# Side-chain replacements in a nanobody against a *Burkholderia ubonensis* protein

The target was a ribosomal protein L7/L12 C-terminal domain-containing protein from *Burkholderia ubonensis*.

Target sequence: MRALRRYTDCFNHNRTQIMEKMTSEQRRARILELQTELNRLRAEELIELGTEVDYKLVMSECRELVQKGDRVKAVNHYRLKTGSGLREAYDVMQQFA

Starting nanobody, numbered sequentially along the chain: QVQLQESGGGLVQTGGSLRLSCKASGRIFNRLSMAWSRQAPGKQREFVASIDIFGVGTYYSGSVKGRFTVSRDNAKETVYLQMNDLKPEDSAVYYCAAILPGRSSFSLSAVAYWGRGTQVTVSS

Co-folded model of the target and the binder:
């Protein structure tokens, strides 16, 4: 009946010591490591979808939107269809005349 | 199963050139943006360059812009970093990375896969 409390106390003590000794540099490095692990899991889900994006069609649709003067819609459309970041989508749309 | 393998590092004199390669395995090459980063001893890992899925958008850190060129060869599933006018401060381990779509292509926080790195050393 008392062994569980001893395990809980041990875990809490060790966790507290680790957190209290972590430098700012160590904390930032740990955050990046965890972000990479999360991104890896997200990438595995994306790859399992198995669906290829028709980039030629998406680019044609985006070009039409830019030519109509609706660059914001083109950026959003590209992001929704490709999963790209905002900066990437913006730069791709800048290449349309 | 996803692996990124860098090659092409080495020792080069100031003002010289090197071309790094990164071969991607698995099913990631046409699904993810590709990037290069570097880390010198005692420094934080920093972004160098990235290239989007189609090779249309390329991005560079200010310290390498105009000297380095990122490119990709879809047939070989390989991304390259051409490094010209090398300086001693370019000495580092260079890492290839695959970046999630829907994230900033210049942010290391969006990296899903890292390569093992290749050493570049620029002598005076």
């Amino acid at each position: 009946m008392r062994a569980l409390r001893r395990y809980t106390d041990c875990f809490n003590h060790n966790r507290t010591q680790i957190m209290e000794k972590m430098t700012s540099e160590q904390r930032r490095a740990r955050i990046l490591e965890l972000q990479t692990e999360l991104n890896r899991l997200r990438a595995e889900e994306l790859i399992e979808l198995g669906t290829e994006v028709d980039y030629k069609l998406v680019m044609s649709e985006c070009r039409e939107l830019v030519q109509k003067g609706d660059r914001v819609k083109a950026v959003n459309h590209y992001r929704l269809k490709t999963g790209s970041g905002l900066r990437e989508a913006y730069d791709v749309m800048q290449q349309f005349a | 199963q996803v692996q990124l393998q860098e090659s092409g590092g080495g020792l080069v004199q100031t003002g010289g050139s090197l071309r790094l390669s990164c071969k991607a395995s698995g099913r990631i090459f046409n699904r993810l943006s590709m990037a290069w980063s570097r880390q010198a001893p005692g420094k934080q890992r920093e972004f160098v360059a990235s290239i989007d899925i189609f090779g249309v958008g390329t991005y560079y850190s200010g310290s390498v812009k105009g000297r380095f060129t990122v490119s990709r060869d879809n047939a070989k599933e390989t991304v390259y970093l051409q490094m010209n006018d090398l300086k001693p401060e370019d000495s580092a381990v260079y890492y290839c990375a695959a970046i999630l779509p829907g994230r900033s292509s210049f942010s290391l926080s969006a990296v899903a896969y890292w390569g093992r790195g290749t050493q570049v050393t620029v002598s005076s």

All structures and binding outcomes described here were computed, and none was measured experimentally.

## Gly57→Val/Phe106→Thr

Gly57→Val/Phe106→Thr made the binder stickier toward the target in the prediction, and this variant became the running best. In CDR2, Gly57 had only grazed target Gln95, whereas valine rested against target Asp91 and Val92. CDR3 position 106 remained marginal to target Arg87. The added nonpolar contact plausibly helped, but neither replacement was tested alone.

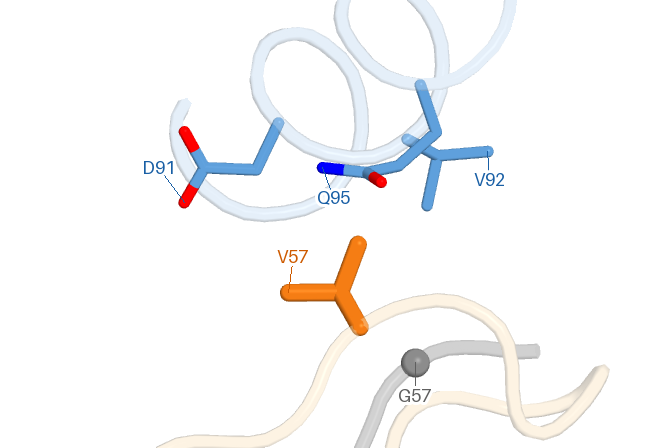
Gly57→Val beside target Asp91, Val92 and Gln95, with the old side chain gray, the new one orange and target residues blue. Here and below, any dashes link polar atoms that lie close in one sampled model; the description keeps to bonds found in a majority of the models.

## Asp52→Gly/Ser109→Glu

The binder bearing Asp52→Gly/Ser109→Glu was predicted to engage the target about as tightly as the running best, which was kept. Glycine gave up the contact of CDR2 Asp52 with target Val92. In CDR3, Glu109 reached target Leu32 and preserved the backbone hydrogen bond to target Asn39. Gains and losses may have cancelled.

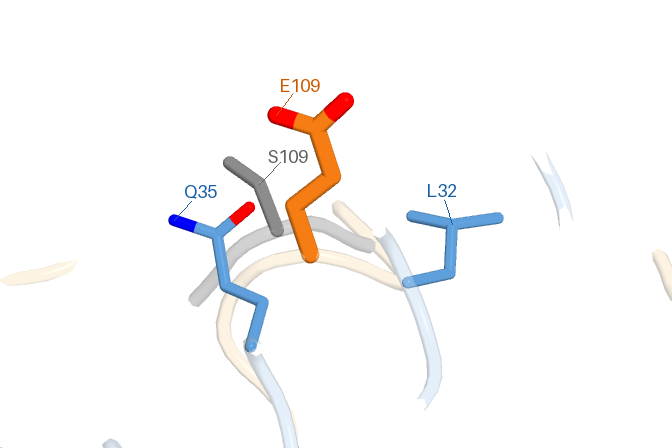
Ser109→Glu near target Leu32 and Gln35.

## Ile28→Leu/Tyr59→Lys

With Ile28→Leu/Tyr59→Lys, the modelled complex appeared less stable than the running best. CDR1 Ile28 had lain against target Ile47, while CDR2 Tyr59 had contacted target Arg87 and Glu88 and hydrogen-bonded to Asp91. The variant could not be placed reliably, leaving its contacts unknown.

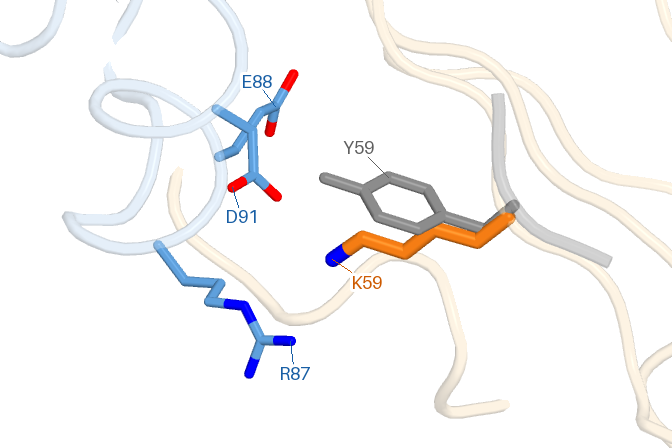
Tyr59→Lys with target Arg87, Glu88 and Asp91.

## Tyr59→Leu

Tyr59→Leu moved predicted binding downward. No dependable binding geometry emerged, but this single replacement showed that the tyrosine mattered. Leucine has neither a hydroxyl to offer target Asp91 nor a flat ring to lay against Arg87 and Glu88, so hydrophobicity alone was probably insufficient.

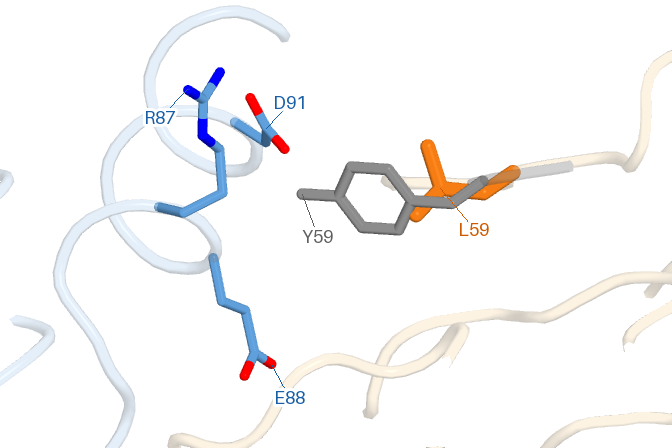
Tyr59→Leu with target Arg87, Glu88 and Asp91.

## Ser33→Thr/Phe54→Asp

Ser33→Thr/Phe54→Asp left the binder less sticky in the model. CDR1 Ser33 had hydrogen-bonded to target Glu88, and CDR2 Phe54 had sat among target Tyr55, Met59, Tyr78 and Thr82. The variant's placement was uncertain. Burying a carboxylate in that largely nonpolar patch would be costly, although the threonine may also have contributed.

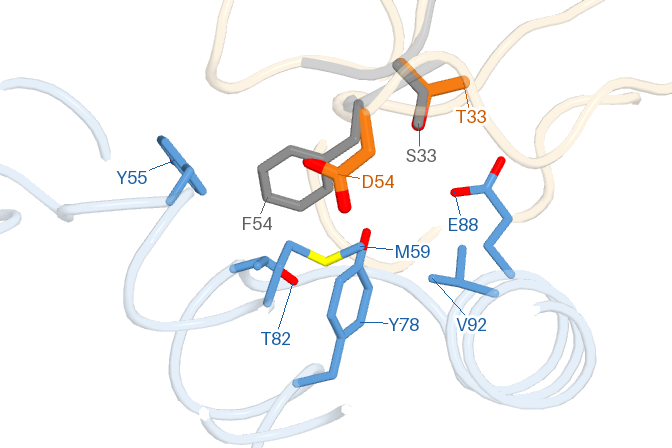
Ser33→Thr/Phe54→Asp laid onto the earlier design's pose, with target Tyr55, Met59, Tyr78, Thr82 and Glu88.

## Phe54→Pro

The binder bearing Phe54→Pro was predicted to engage the target far more tightly and became the running best. Proline kept contact with target Tyr55 and Met59 but relinquished Tyr78 and Thr82, while neighbouring binder Ile53 regained contact with target Tyr55. The contacts alone did not explain so large a gain. Proline restricts the backbone and may have held CDR2 in a favourable shape while remaining nonpolar.

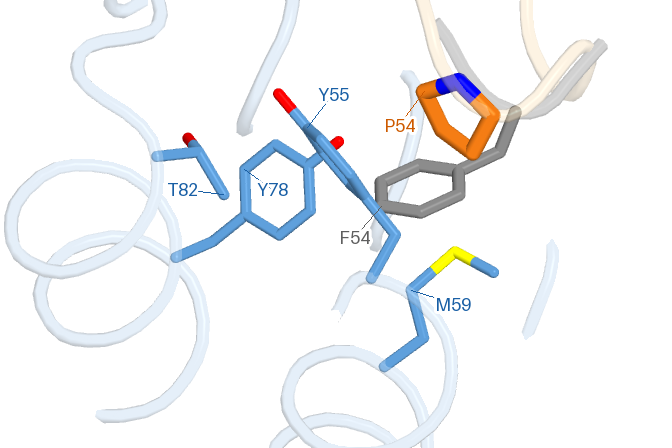
Phe54→Pro with target Tyr55, Met59, Tyr78 and Thr82.

## Arg31→Val/Tyr59→Lys

Carrying Arg31→Val/Tyr59→Lys, the predicted complex appeared less stable than the running best. CDR1 Arg31 had hydrogen-bonded to the backbone of target Leu46 and Gly50 and lain against Ile47 and Glu52. Valine, short and without side-chain donors, reached only Leu46. Binder Lys59 formed a salt bridge with target Asp91 but lacked the tyrosine's contact with Arg87. The new ion pair evidently did not offset the combined losses.

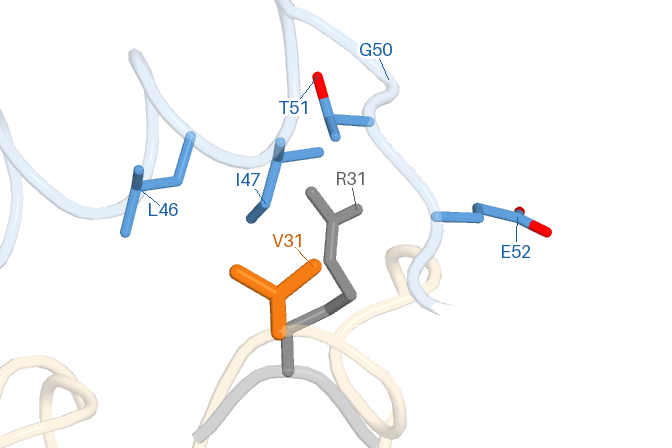
Arg31→Val with target Leu46, Ile47, Gly50, Thr51 and Glu52.

## Asn30→Trp

Asn30→Trp left predicted binding essentially level, and the running best stood. In CDR1, Asn30 had merely brushed target Glu52 and Tyr55, and tryptophan found no persistent partner. Extra bulk apparently added little at this peripheral position.

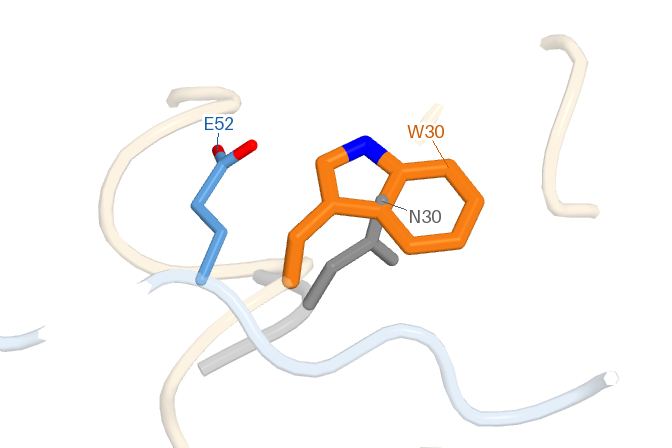
Asn30→Trp near target Glu52.

## Ala112→Gln

Ala112→Gln rendered the binder far less sticky in the prediction. CDR3 Ala112 had fitted against target Asn39, and the variant had no trustworthy docked arrangement. The longer glutamine probably crowded the target helix, beside the backbone hydrogen bonds from binder Ser109 and Val111 to that same asparagine.

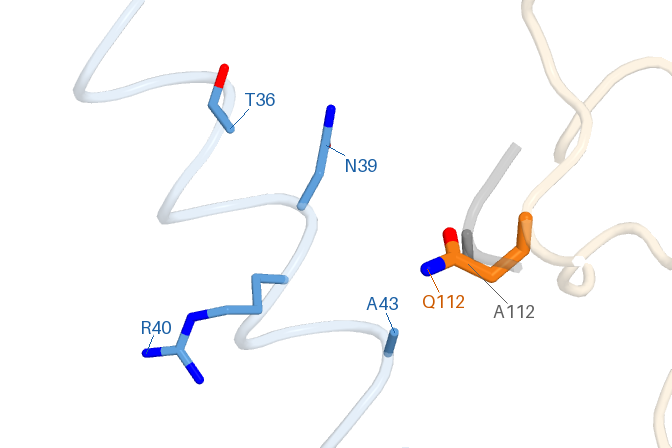
Ala112→Gln with target Thr36, Asn39, Arg40 and Ala43.

## Ile53→Phe/Pro54→Gln

The binder bearing Ile53→Phe/Pro54→Gln was expected to engage the target far less tightly than the running best. In CDR2, Phe53 extended from target Tyr55 to Tyr78 and Thr82, while Gln54 kept Tyr55 but lost Met59. Removing proline's constraint would fit its earlier benefit, though the phenylalanine could also have been at fault.

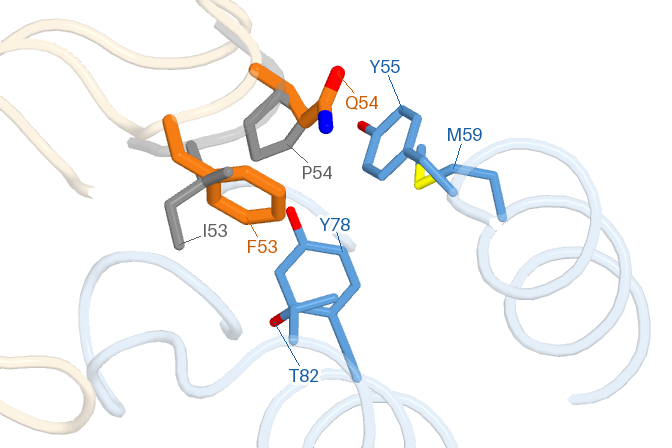
Ile53→Phe/Pro54→Gln with target Tyr55, Met59, Tyr78 and Thr82.

## Ile28→Met

With Ile28→Met, the computed complex appeared less stable than the running best. Both CDR1 side chains touched target Ile47, so the contacts offered no explanation. The branched, less flexible isoleucine may have fitted at a lower entropic cost.

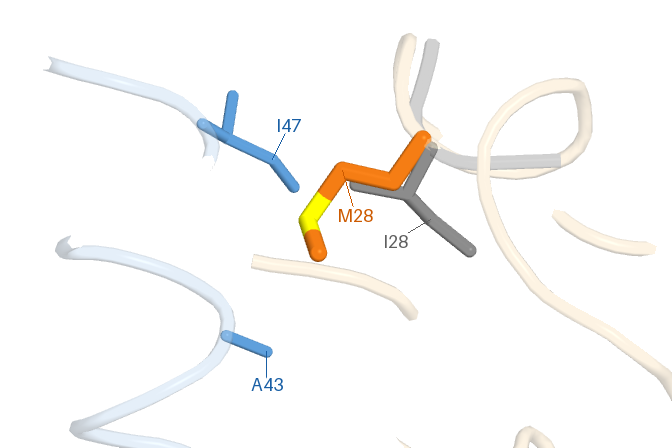
Ile28→Met with target Ala43 and Ile47.

## Leu100→Tyr/Leu108→Ala

Under Leu100→Tyr/Leu108→Ala, predicted binding declined. In CDR3, Tyr100 met the same target residues as leucine had (Asn39, Arg42 and Ala43), and Ala108 settled against target Leu32, which Leu108 had scarcely reached. However, binder framework residue Trp114 lost its contact with target Leu32 and its hydrogen bond to Thr36. Either replacement might have shifted the loop.

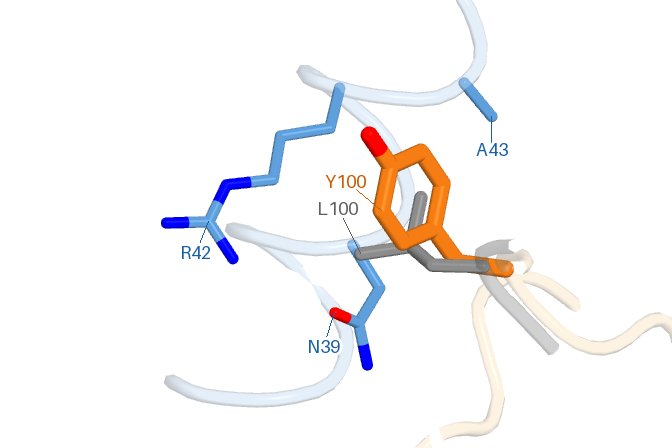
Leu100→Tyr with target Asn39, Arg42 and Ala43.

## Ala110→Gly

Ala110→Gly made the modelled binder neither appreciably more nor less sticky and was not retained. Both residues at this CDR3 position only skimmed target Asn39, suggesting that the methyl group contributed little.

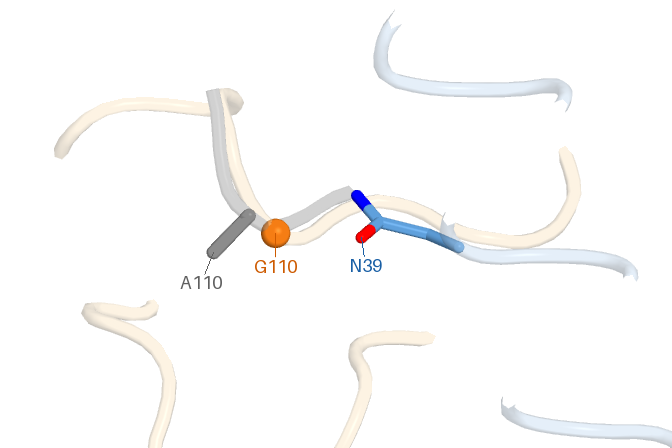
Ala110→Gly near target Asn39.

## Ala110→Pro/Tyr113→Asp

The binder bearing Ala110→Pro/Tyr113→Asp was predicted to engage the target far less tightly than the running best. In CDR3, Pro110 stayed marginal, while Asp113 lost the tyrosine's hold on target Arg40 and Ala43 and formed no lasting salt bridge. The backbone hydrogen bond between binder Gly102 and target Gly83 also disappeared. Loss of the aromatic ring was a plausible cause, but so was loop distortion by proline.

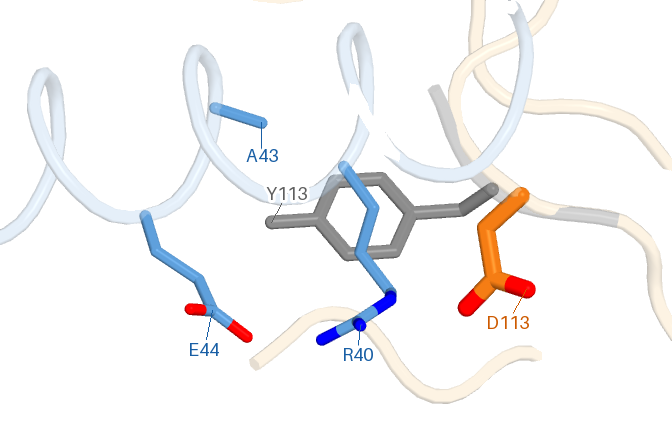
Tyr113→Asp with target Arg40, Ala43 and Glu44.

## Asp52→Asn

Carrying Asp52→Asn, the predicted complex appeared more stable, and this variant became the running best. In the preceding running best, CDR2 Asp52 had held its negative charge close to target Glu88. Asparagine, similar in size but neutral, kept the contact and hydrogen-bonded to the glutamate, probably turning repulsion into attraction.

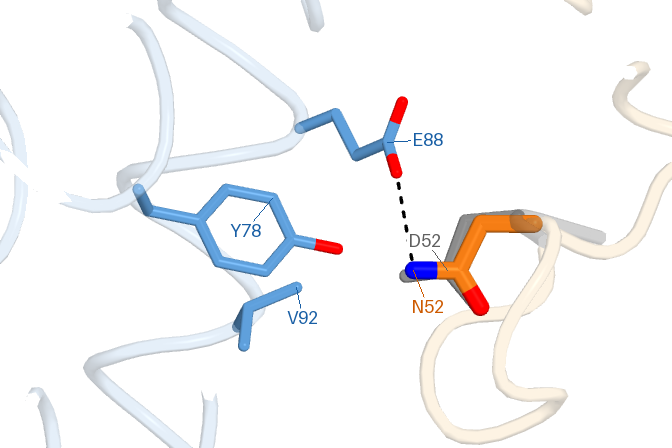
Asp52→Asn with target Tyr78, Glu88 and Val92.

## Ser104→Asp/Ser109→Leu

Ser104→Asp/Ser109→Leu gave predicted binding no clear direction, so the running best stayed. CDR3 position 104 went from having no consistent partner to grazing target Arg87. Binder Leu109 added contacts with target Leu32 and Gln35 and kept the backbone hydrogen bond to Asn39. As with glutamate earlier, the main chain seemed to matter more here than the side chain.

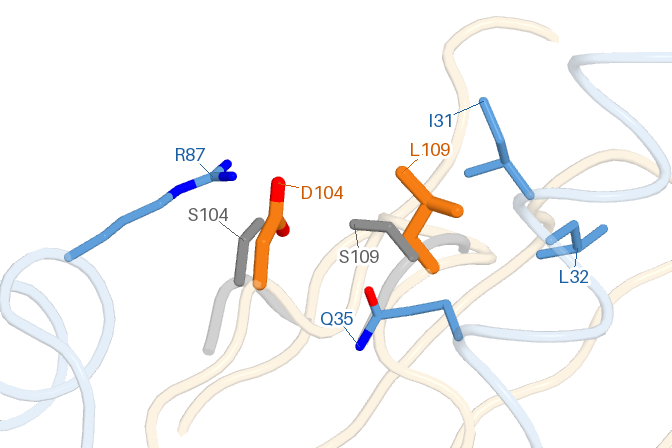
Ser104→Asp/Ser109→Leu with target Ile31, Leu32, Gln35 and Arg87.

## Ala110→Ser

Ala110→Ser left the binder about as sticky as the running best in the prediction and was not adopted. Serine, like alanine, made only glancing contact with target Asn39, consistent with a CDR3 position tolerant of small residues.

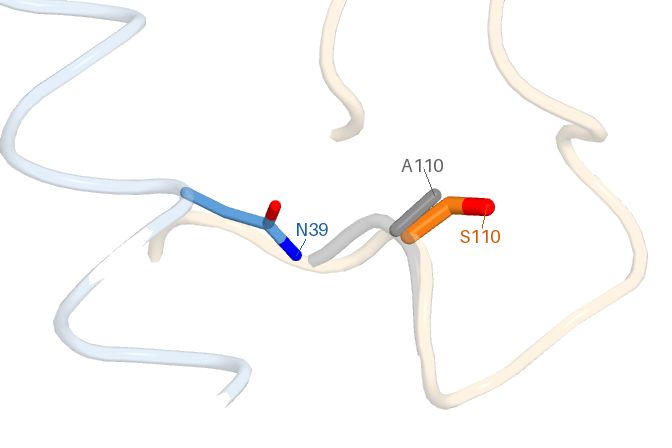
Ala110→Ser near target Asn39.

## The resulting design and what the predictions favored

The best design overall carried Asp52→Asn/Phe54→Pro/Gly57→Val/Phe106→Thr. Its interface was modelled with confidence, and it was predicted to bind far better than the starting nanobody.

Final sequence: QVQLQESGGGLVQTGGSLRLSCKASGRIFNRLSMAWSRQAPGKQREFVASINIPGVVTYYSGSVKGRFTVSRDNAKETVYLQMNDLKPEDSAVYYCAAILPGRSSTSLSAVAYWGRGTQVTVSS

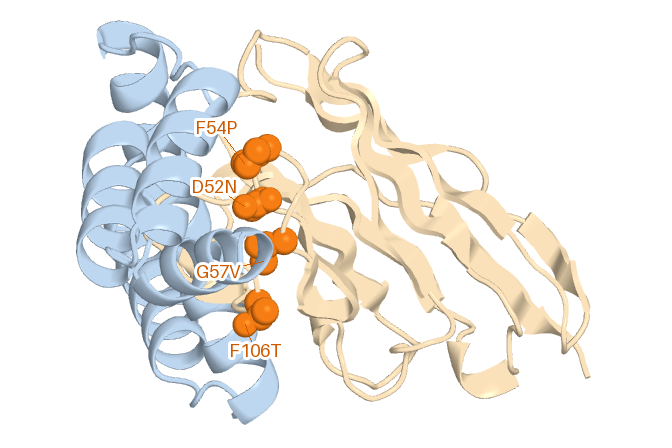
The whole final complex, with the target pale blue, the binder pale orange and side chains differing from the start as orange spheres.

In CDR2, the predictions favored proline at position 54, with Ile53, against target Tyr55, and a neutral hydrogen-bond donor at 52 facing target Glu88. They also favored tyrosine at 59 across target Arg87 and Asp91. Valine at 57, against target Asp91 and Val92, belonged to a beneficial pair. In CDR1, isoleucine at 28 suited target Ile47, while binder Arg31 supplied hydrogen bonds to the target backbone around Leu46 and Gly50.

CDR3 gripped target Asn39 through the backbone of binder Ser109 and Val111, and appeared to need a small side chain at 112. Binder Leu100 and Tyr113 covered the target helix around Ala43, and binder Gly102 bonded to target Gly83.

The predictions disfavored an acid at binder position 52, leucine at 59, methionine at 28 and glutamine at 112. Polar residues at 54, valine at 31, lysine at 59, tyrosine at 100 and aspartate at 113 also warranted caution, although each was seen only alongside another replacement. Little predicted gain came from the replacements tried at the peripheral binder positions 30, 104, 109 and 110.